Editing a minibinder against the terminase small subunit

The target was the terminase small subunit from an unclassified Mesorhizobium.

Target sequence: MTEIATPLADPVLPPVLAELLPINGILSALNPRQRIFIASYYSNGRNAAQAARDAGYASDGGSLAKNSGYALLHRRPKITAAVQRIDRILAHRFQNAFARSMDGDPHGSAVMSEVYPLLPKDMRP

Starting minibinder: MTEEEVKEVKQKVIDFEFDVLDFKDDAESKGLSKEEVKKKKKEFKAIEKELIKLMKEVKEFLKQ

Structure prediction before any mutation:
């Protein structure tokens, strides 16, 4: 199978994110560069500076990449909306998994372990 | 000019650079016509000229 390359191919998502039912709808509003930012952000521990570099929004450079990461998360409406929506869904999934774990369901603990690294830092105990 | 205005100008420059990148990607993926691309590039040149002017004001402020 031969892939006809474009400069910005669709990225591979982390499995937990890829399995979310609304994920394709969320990503369809984004262009390929924005999708690379999202995929990198959730694959690299929510490091926005590195995700900005990976997506080509920033070159190498500490403070420039930090400024670019912040701008993407807070002032780029399509990216900001996608992150807020994904984080809301992840938080809900974590809460449901916690409730199942408290009911003695071992699947709940497994889902918590999968979702925990993708949560915003203010939601991590 | 104030420090807050300096921050706002720097933010506008970053956001403009992102507008240019995202337009390039959108134009490629959506197959925009040469006329649409030319019109948008003209708009970007006008904005760039304004931002260059604002950055000169920022540089003068920072010399103080």

Every structure and every change in binding here was predicted by a computational model, and none was measured.

The first round made two edits to the binder, E17R and D25S, which were predicted to strengthen its association with the target. Both sat on the binder's first helix. Glu17 had made no lasting contact, whereas Arg17 hydrogen-bonded to the backbone of the target's Tyr57. Ser25 stayed against the target's Asn31 and traded a salt bridge with Arg33 for a hydrogen bond. Nearby, the binder's Asp22 added contacts with the target's Asn31 and Gln34, and its Ser29 met Pro32. Either edit could have been responsible, and both entered the parent sequence, the best design so far, on which each new round was built.

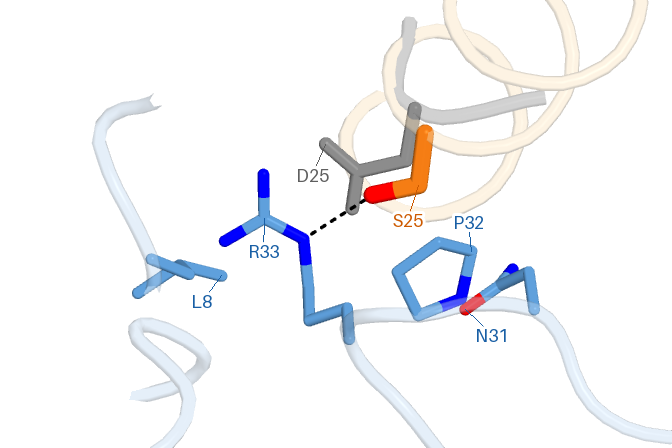
D25S beside the target's Asn31, Pro32 and Arg33, with the old side chain in gray, the new one in orange and target residues in blue. Dashes in these pictures mark polar contacts in a single prediction; the text counts only contacts that most of the models share.

With L32Y, K41Q and M55Q applied in round two, predicted binding was enhanced. Position 32 lay in the binder's loop and the other two on its second helix. None held a steady contact with the target before or after, so the contacts did not explain the gain. All three edits were carried forward.

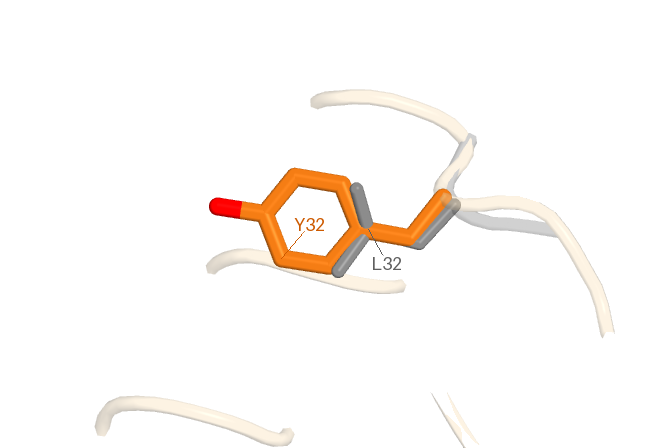
L32Y on the binder, with no target residue near enough to be drawn.

Carrying Q11M, I14L and D26I, the binder of round three formed a modelled interaction far weaker than that of the parent sequence. Met11 lay against the target's Tyr70 as well as Arg75, and Leu14 settled against Asn67 and Ala71. Ile26, however, could not keep the hydrogen bond from Asp26 to the target's Asn31, and the binder's Leu21 and Asp22 lost backbone hydrogen bonds to Arg33 and Asn31. Perhaps the added nonpolar contact could not repay those polar losses. The edits were dropped.

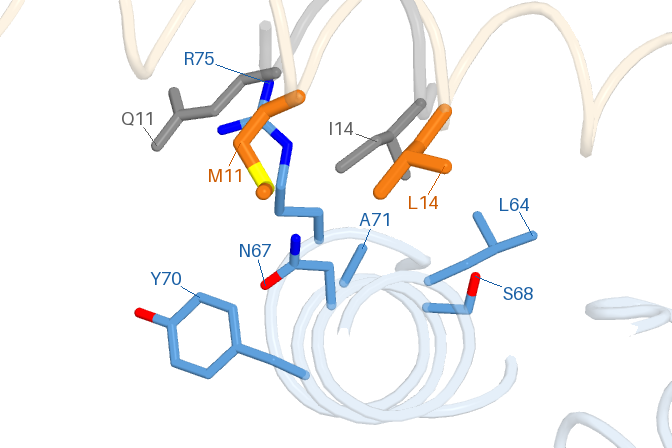
I14L and Q11M near the target's Asn67, Tyr70, Ala71 and Arg75.

In round four, I14V and D22L greatly weakened the predicted association relative to the parent sequence, and the binder could no longer be placed reliably. Ile14 had only brushed the target, but Asp22 had hydrogen-bonded to the target's Asn31, Gln34 and Tyr57 and formed a salt bridge with Arg76. A leucine side chain can do none of that, which made D22L the likelier cause. Neither edit was kept.

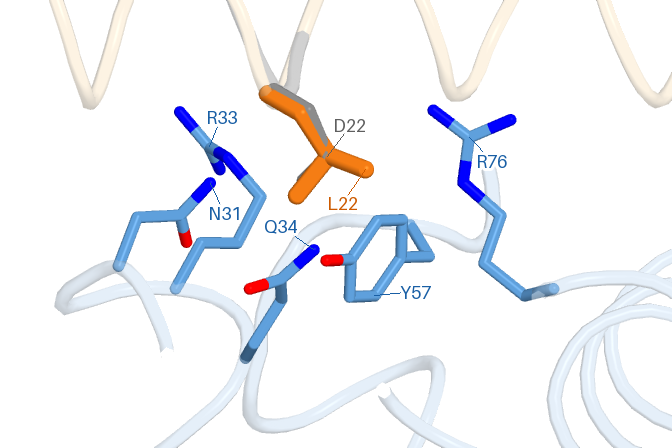
D22L laid onto the earlier design's pose, among the target's Asn31, Gln34, Tyr57 and Arg76.

With I14M, D15E and F18A in round five, computed binding was sharply reduced. Met14 rested on the target's Asn67 and Ser68, and Glu15 preserved the salt bridge to Arg75. The binder's Phe18 had spread across the target's Tyr57, Ser68, Ala71, Leu72 and Arg76, while Ala18 reached only Tyr57 and Arg76. A methyl group may have left this patch underfilled, although the three edits could not be separated. The parent sequence stood.

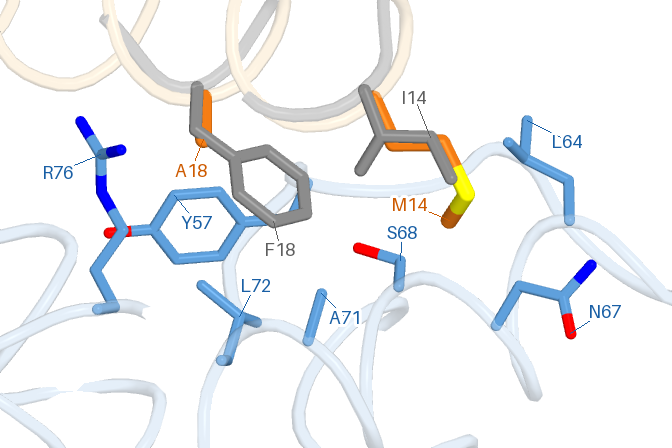
F18A and I14M with the target's Tyr57, Asn67, Ser68, Leu72 and Arg76.

Carrying F18I alone, the binder of round six formed a predicted interaction far stronger than that of the parent sequence. Ile18 held on to the target's Tyr57, Leu72 and Arg76, while giving up Ser68, Ala71 and a backbone hydrogen bond to Arg76. Meanwhile the binder's Ile14 settled onto the target's Asn67, its Arg17 lay against Leu64, and its Lys30 came near the like charge of Lys78. One reading is that a compact, branched side chain filled the hydrophobic patch and let the helix sit better than the aromatic ring had. F18I joined the parent sequence.

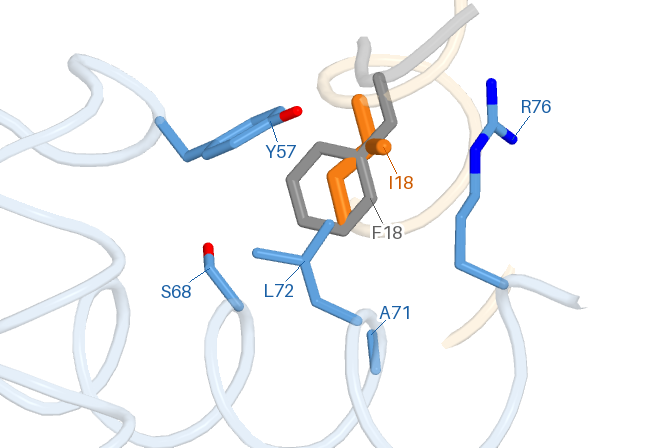
F18I among the target's Tyr57, Ser68, Ala71, Leu72 and Arg76.

Round seven brought D19K and S25Y, which greatly weakened the modelled association. Asp19 had paired with the target's Arg76, and the positively charged Lys19 found no steady partner. The binder took up a different pose, with Tyr25 against the target's Gln84, Asp87 and Arg88, where Ser25 had met Asn31 and Arg33. Charge reversal, added bulk or both may have dislodged it, and the pair was discarded.

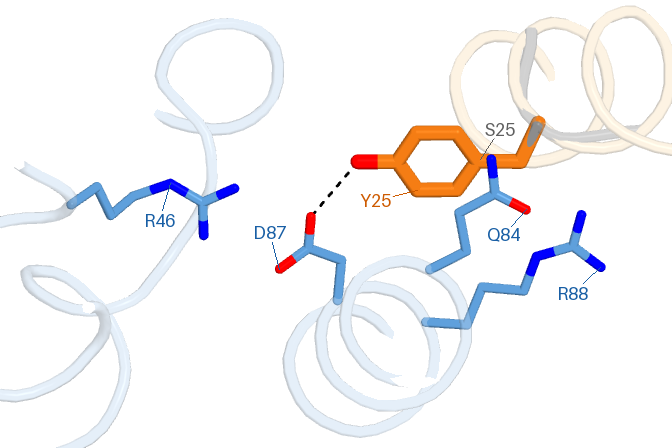
S25Y near the target's Gln84, Asp87 and Arg88, with the old binder laid onto the new pose.

With Q11V and D26N applied in round eight, binding was predicted to be reduced. The pose shifted, and position 11 left the target's Arg75 for Phe94 and Phe98. Asn26 lost the hydrogen bond to the target's Asn31, even though an amide can form one. Whether that loss caused the shift or followed from it was unclear. The parent sequence was unchanged.

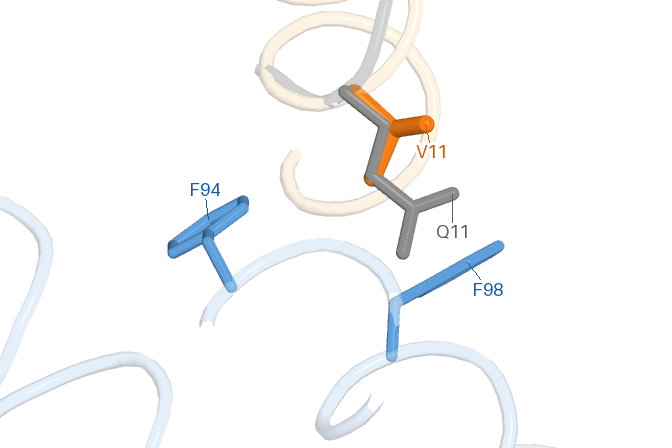
Q11V near the target's Phe94 and Phe98, with the old binder laid onto the new pose.

Carrying Q11D, L21F and S25D in round nine, the binder formed a weaker computed interaction than the parent sequence did. Notice that it gained salt bridges, from Asp11 to the target's Arg75 and from Asp25 to Arg33. Yet Phe21 lacked the backbone hydrogen bond that Leu21 had made with Arg33, the binder's Asp22 lost its own with Asn31, and Ser29 came away from the target's Pro32. Close seating of the helix may have mattered more than extra charge pairs. These edits were set aside.

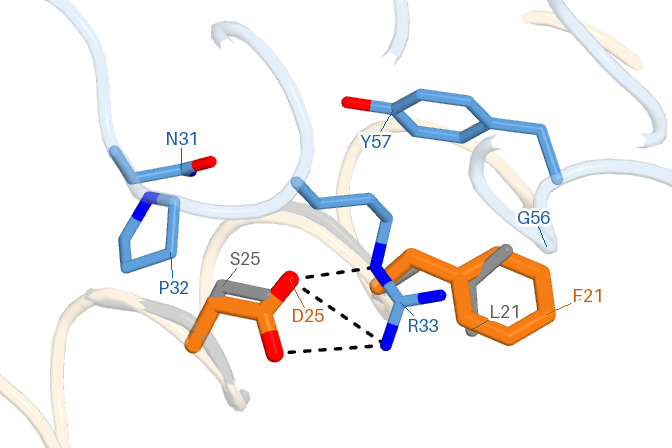
L21F and S25D beside the target's Asn31, Pro32, Arg33 and Tyr57.

In round ten, I14V and R17P severely weakened the predicted association, leaving no trustworthy bound structure. In the parent sequence, Ile14 had touched the target's Asn67 and Arg17 its Leu64. Both replacements were shorter, and proline also lacks the backbone hydrogen that a helix needs, so it may have distorted the binding helix. Both were dropped.

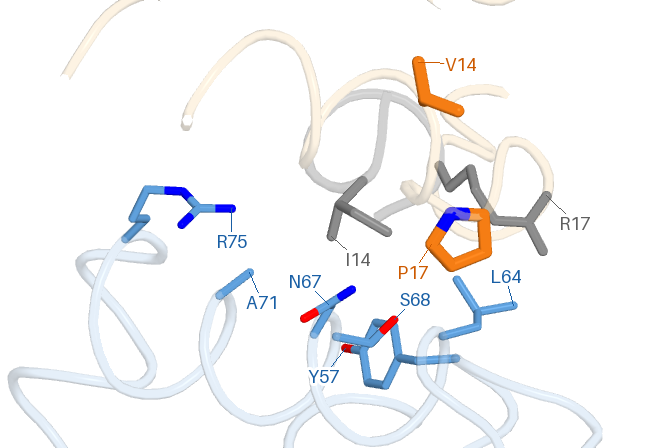
I14V and R17P laid onto the earlier design's pose, near the target's Tyr57, Leu64 and Asn67.

With R17M as the only edit in round eleven, modelled binding was greatly reduced, and the binder's position became uncertain. Methionine suits a helix and might have been expected to lie against the target's Leu64, as arginine had. That contact alone therefore did not explain the result, and arginine's charge or hydrogen-bonding ability may have contributed. Arg17 stayed.

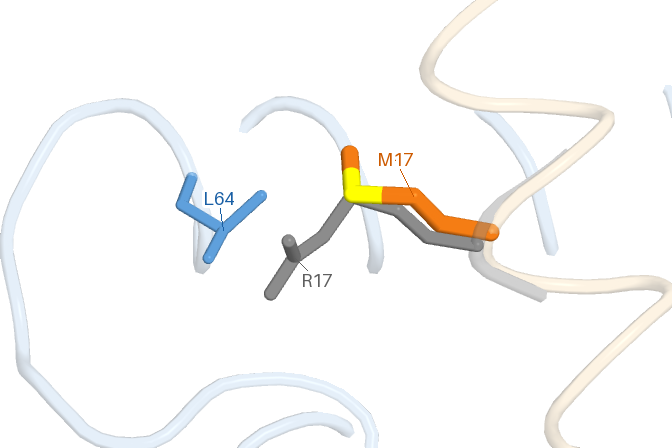
R17M laid onto the earlier design's pose, beside the target's Leu64.

Carrying I14A and D22G, the binder of round twelve had a far weaker predicted interaction than the parent sequence, with no dependable placement. Alanine shortened the side chain that had met the target's Asn67. Glycine removed the carboxylate that had linked the target's Asn31, Gln34, Tyr57 and Arg76, and it also tends to loosen helices. Suspicion again fell on the loss of Asp22, and neither edit was retained.

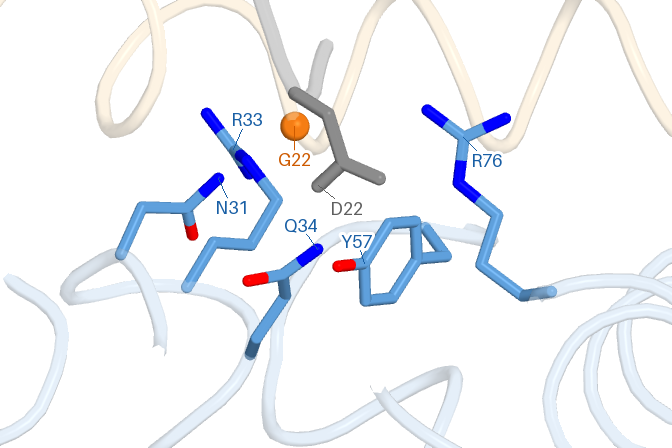
D22G laid onto the earlier design's pose, among the target's Asn31, Gln34, Tyr57 and Arg76.

Round thirteen combined D15S, D19N and D26V, which greatly weakened the computed association. No convincing pose emerged. The three aspartates had engaged the target's Arg75, Arg76 and Asn31, respectively, and neutralizing them together probably removed much of the attraction to this positively charged surface. The parent sequence kept all three.

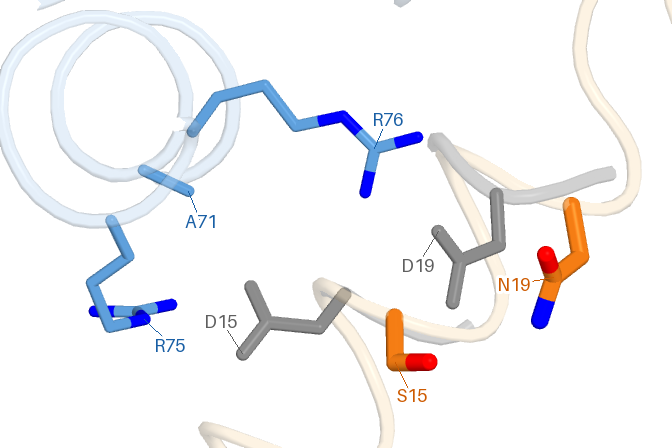
D15S and D19N laid onto the earlier design's pose, near the target's Ala71, Arg75 and Arg76.

With D15A and D26E applied in round fourteen, expected binding was reduced. Ala15 gave up the salt bridge to the target's Arg75 and merely grazed Arg76. Glu26 still touched the target's Asn31 but no longer hydrogen-bonded to it. The binder's Lys30 also moved away from the target's Lys78, though any relief of repulsion was apparently too little to compensate. The edits went no further.

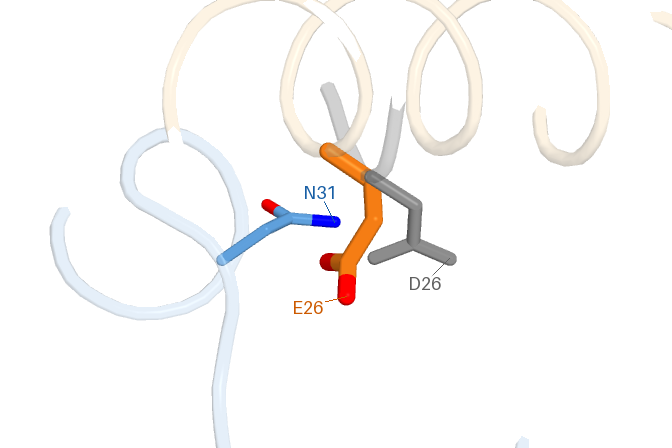
D26E beside the target's Asn31.

Carrying just D15E in round fifteen, the binder formed a weaker predicted interaction than the parent sequence did. Asp15 had made a salt bridge with the target's Arg75, which Glu15 hardly touched. Glutamate had managed that bridge among the different neighbors of round five, but here its extra methylene seemed to misplace the charge. Asp15 was retained.

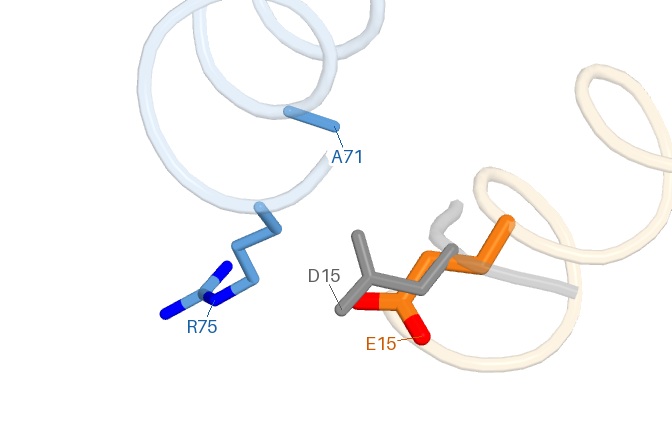
D15E near the target's Ala71 and Arg75.

In round sixteen, L21W and D22K greatly weakened the modelled association, and the complex could not be predicted with confidence. Tryptophan put a large ring where Leu21 had fitted against the target's Arg33 and Tyr57, and lysine put a positive charge where Asp22 had paired with Arg76. Crowding and repulsion were both plausible, and the parent sequence stood.

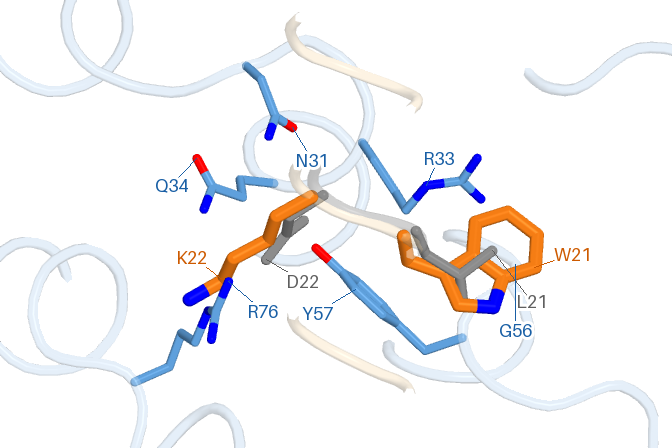
L21W and D22K laid onto the earlier design's pose, among the target's Asn31, Arg33, Tyr57 and Arg76.

With R17N, K24L and S29T in round seventeen, predicted binding fell steeply, and the binder had no well-defined position. Lys24 had made no steady contact, while Arg17 had rested on the target's Leu64 and Ser29 on Pro32. Given round eleven, losing the arginine could have been enough, though the other edits were not tested alone. None was carried forward.

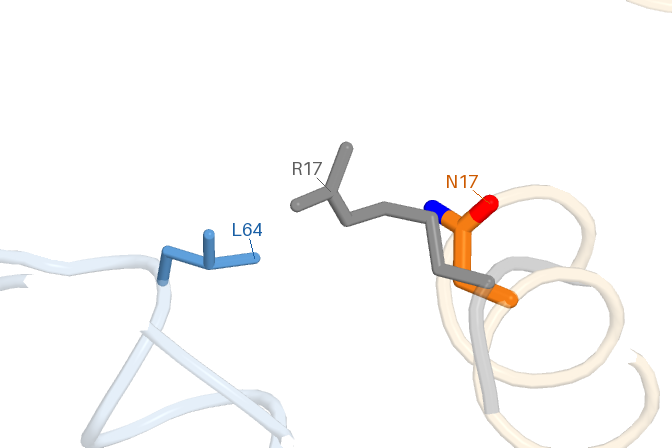
R17N laid onto the earlier design's pose, beside the target's Leu64.

Carrying I18V, D19E and S29N, the binder of round eighteen had a far weaker computed interaction than the parent sequence, again without a reliable pose. Each edit was chemically modest. Valine offered less surface to the target's Tyr57 and Leu72, glutamate lengthened the acid that had paired with Arg76, and asparagine added bulk beside Pro32. Small mismatches may have added up, or one may have dominated. All three were dropped.

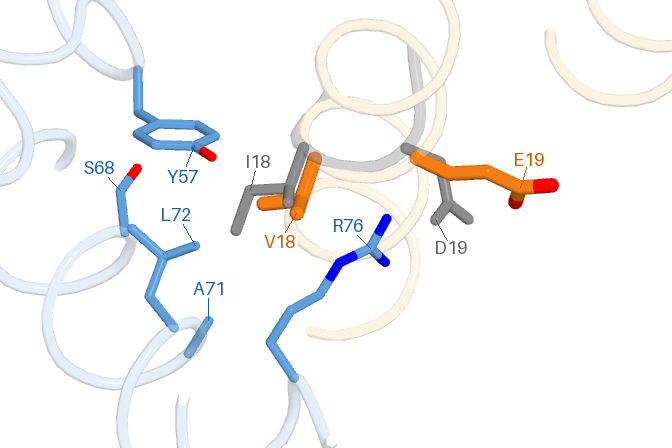
I18V and D19E laid onto the earlier design's pose, near the target's Tyr57, Leu72 and Arg76.

The best design overall was thus the one from round six, carrying E17R, F18I, D25S, L32Y, K41Q and M55Q. Its interface was modelled with confidence, and its predicted binding was far stronger than that of the starting design.

Final sequence: MTEEEVKEVKQKVIDFRIDVLDFKSDAESKGYSKEEVKKKQKEFKAIEKELIKLQKEVKEFLKQ

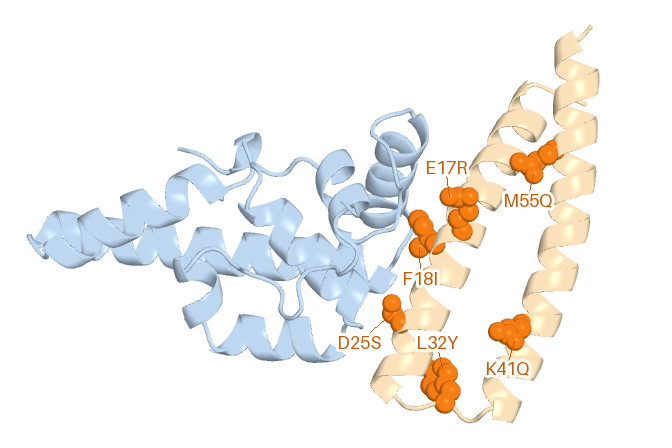
The whole final complex, with the target in pale blue, the binder in pale orange and the side chains that differ from the start as orange spheres.

So what did this target want from a binder? The predictions favored one helix presenting a row of short acids: Asp15 for the target's Arg75, Asp19 for Arg76, Asp22 for the cluster of Asn31, Gln34, Tyr57 and Arg76, and Asp26 for Asn31. Beside these they favored medium-sized aliphatic side chains, with Ile18 against the target's Tyr57 and Leu72 and Leu21 against Arg33 and Tyr57. Arginine at binder position 17 and small serines at 25 and 29 rounded out that face. Single edits supported Asp15, Arg17 and Ile18, while the other preferences were inferred from combined edits and contacts.

The predictions disfavored designs that neutralized, reversed or lengthened those acids, replaced Arg17, shrank position 18 below isoleucine, or put aromatic rings at 18, 21 or 25. They also suggested caution about any new contact that came at the cost of the hydrogen bonds around the target's Asn31 and Arg33.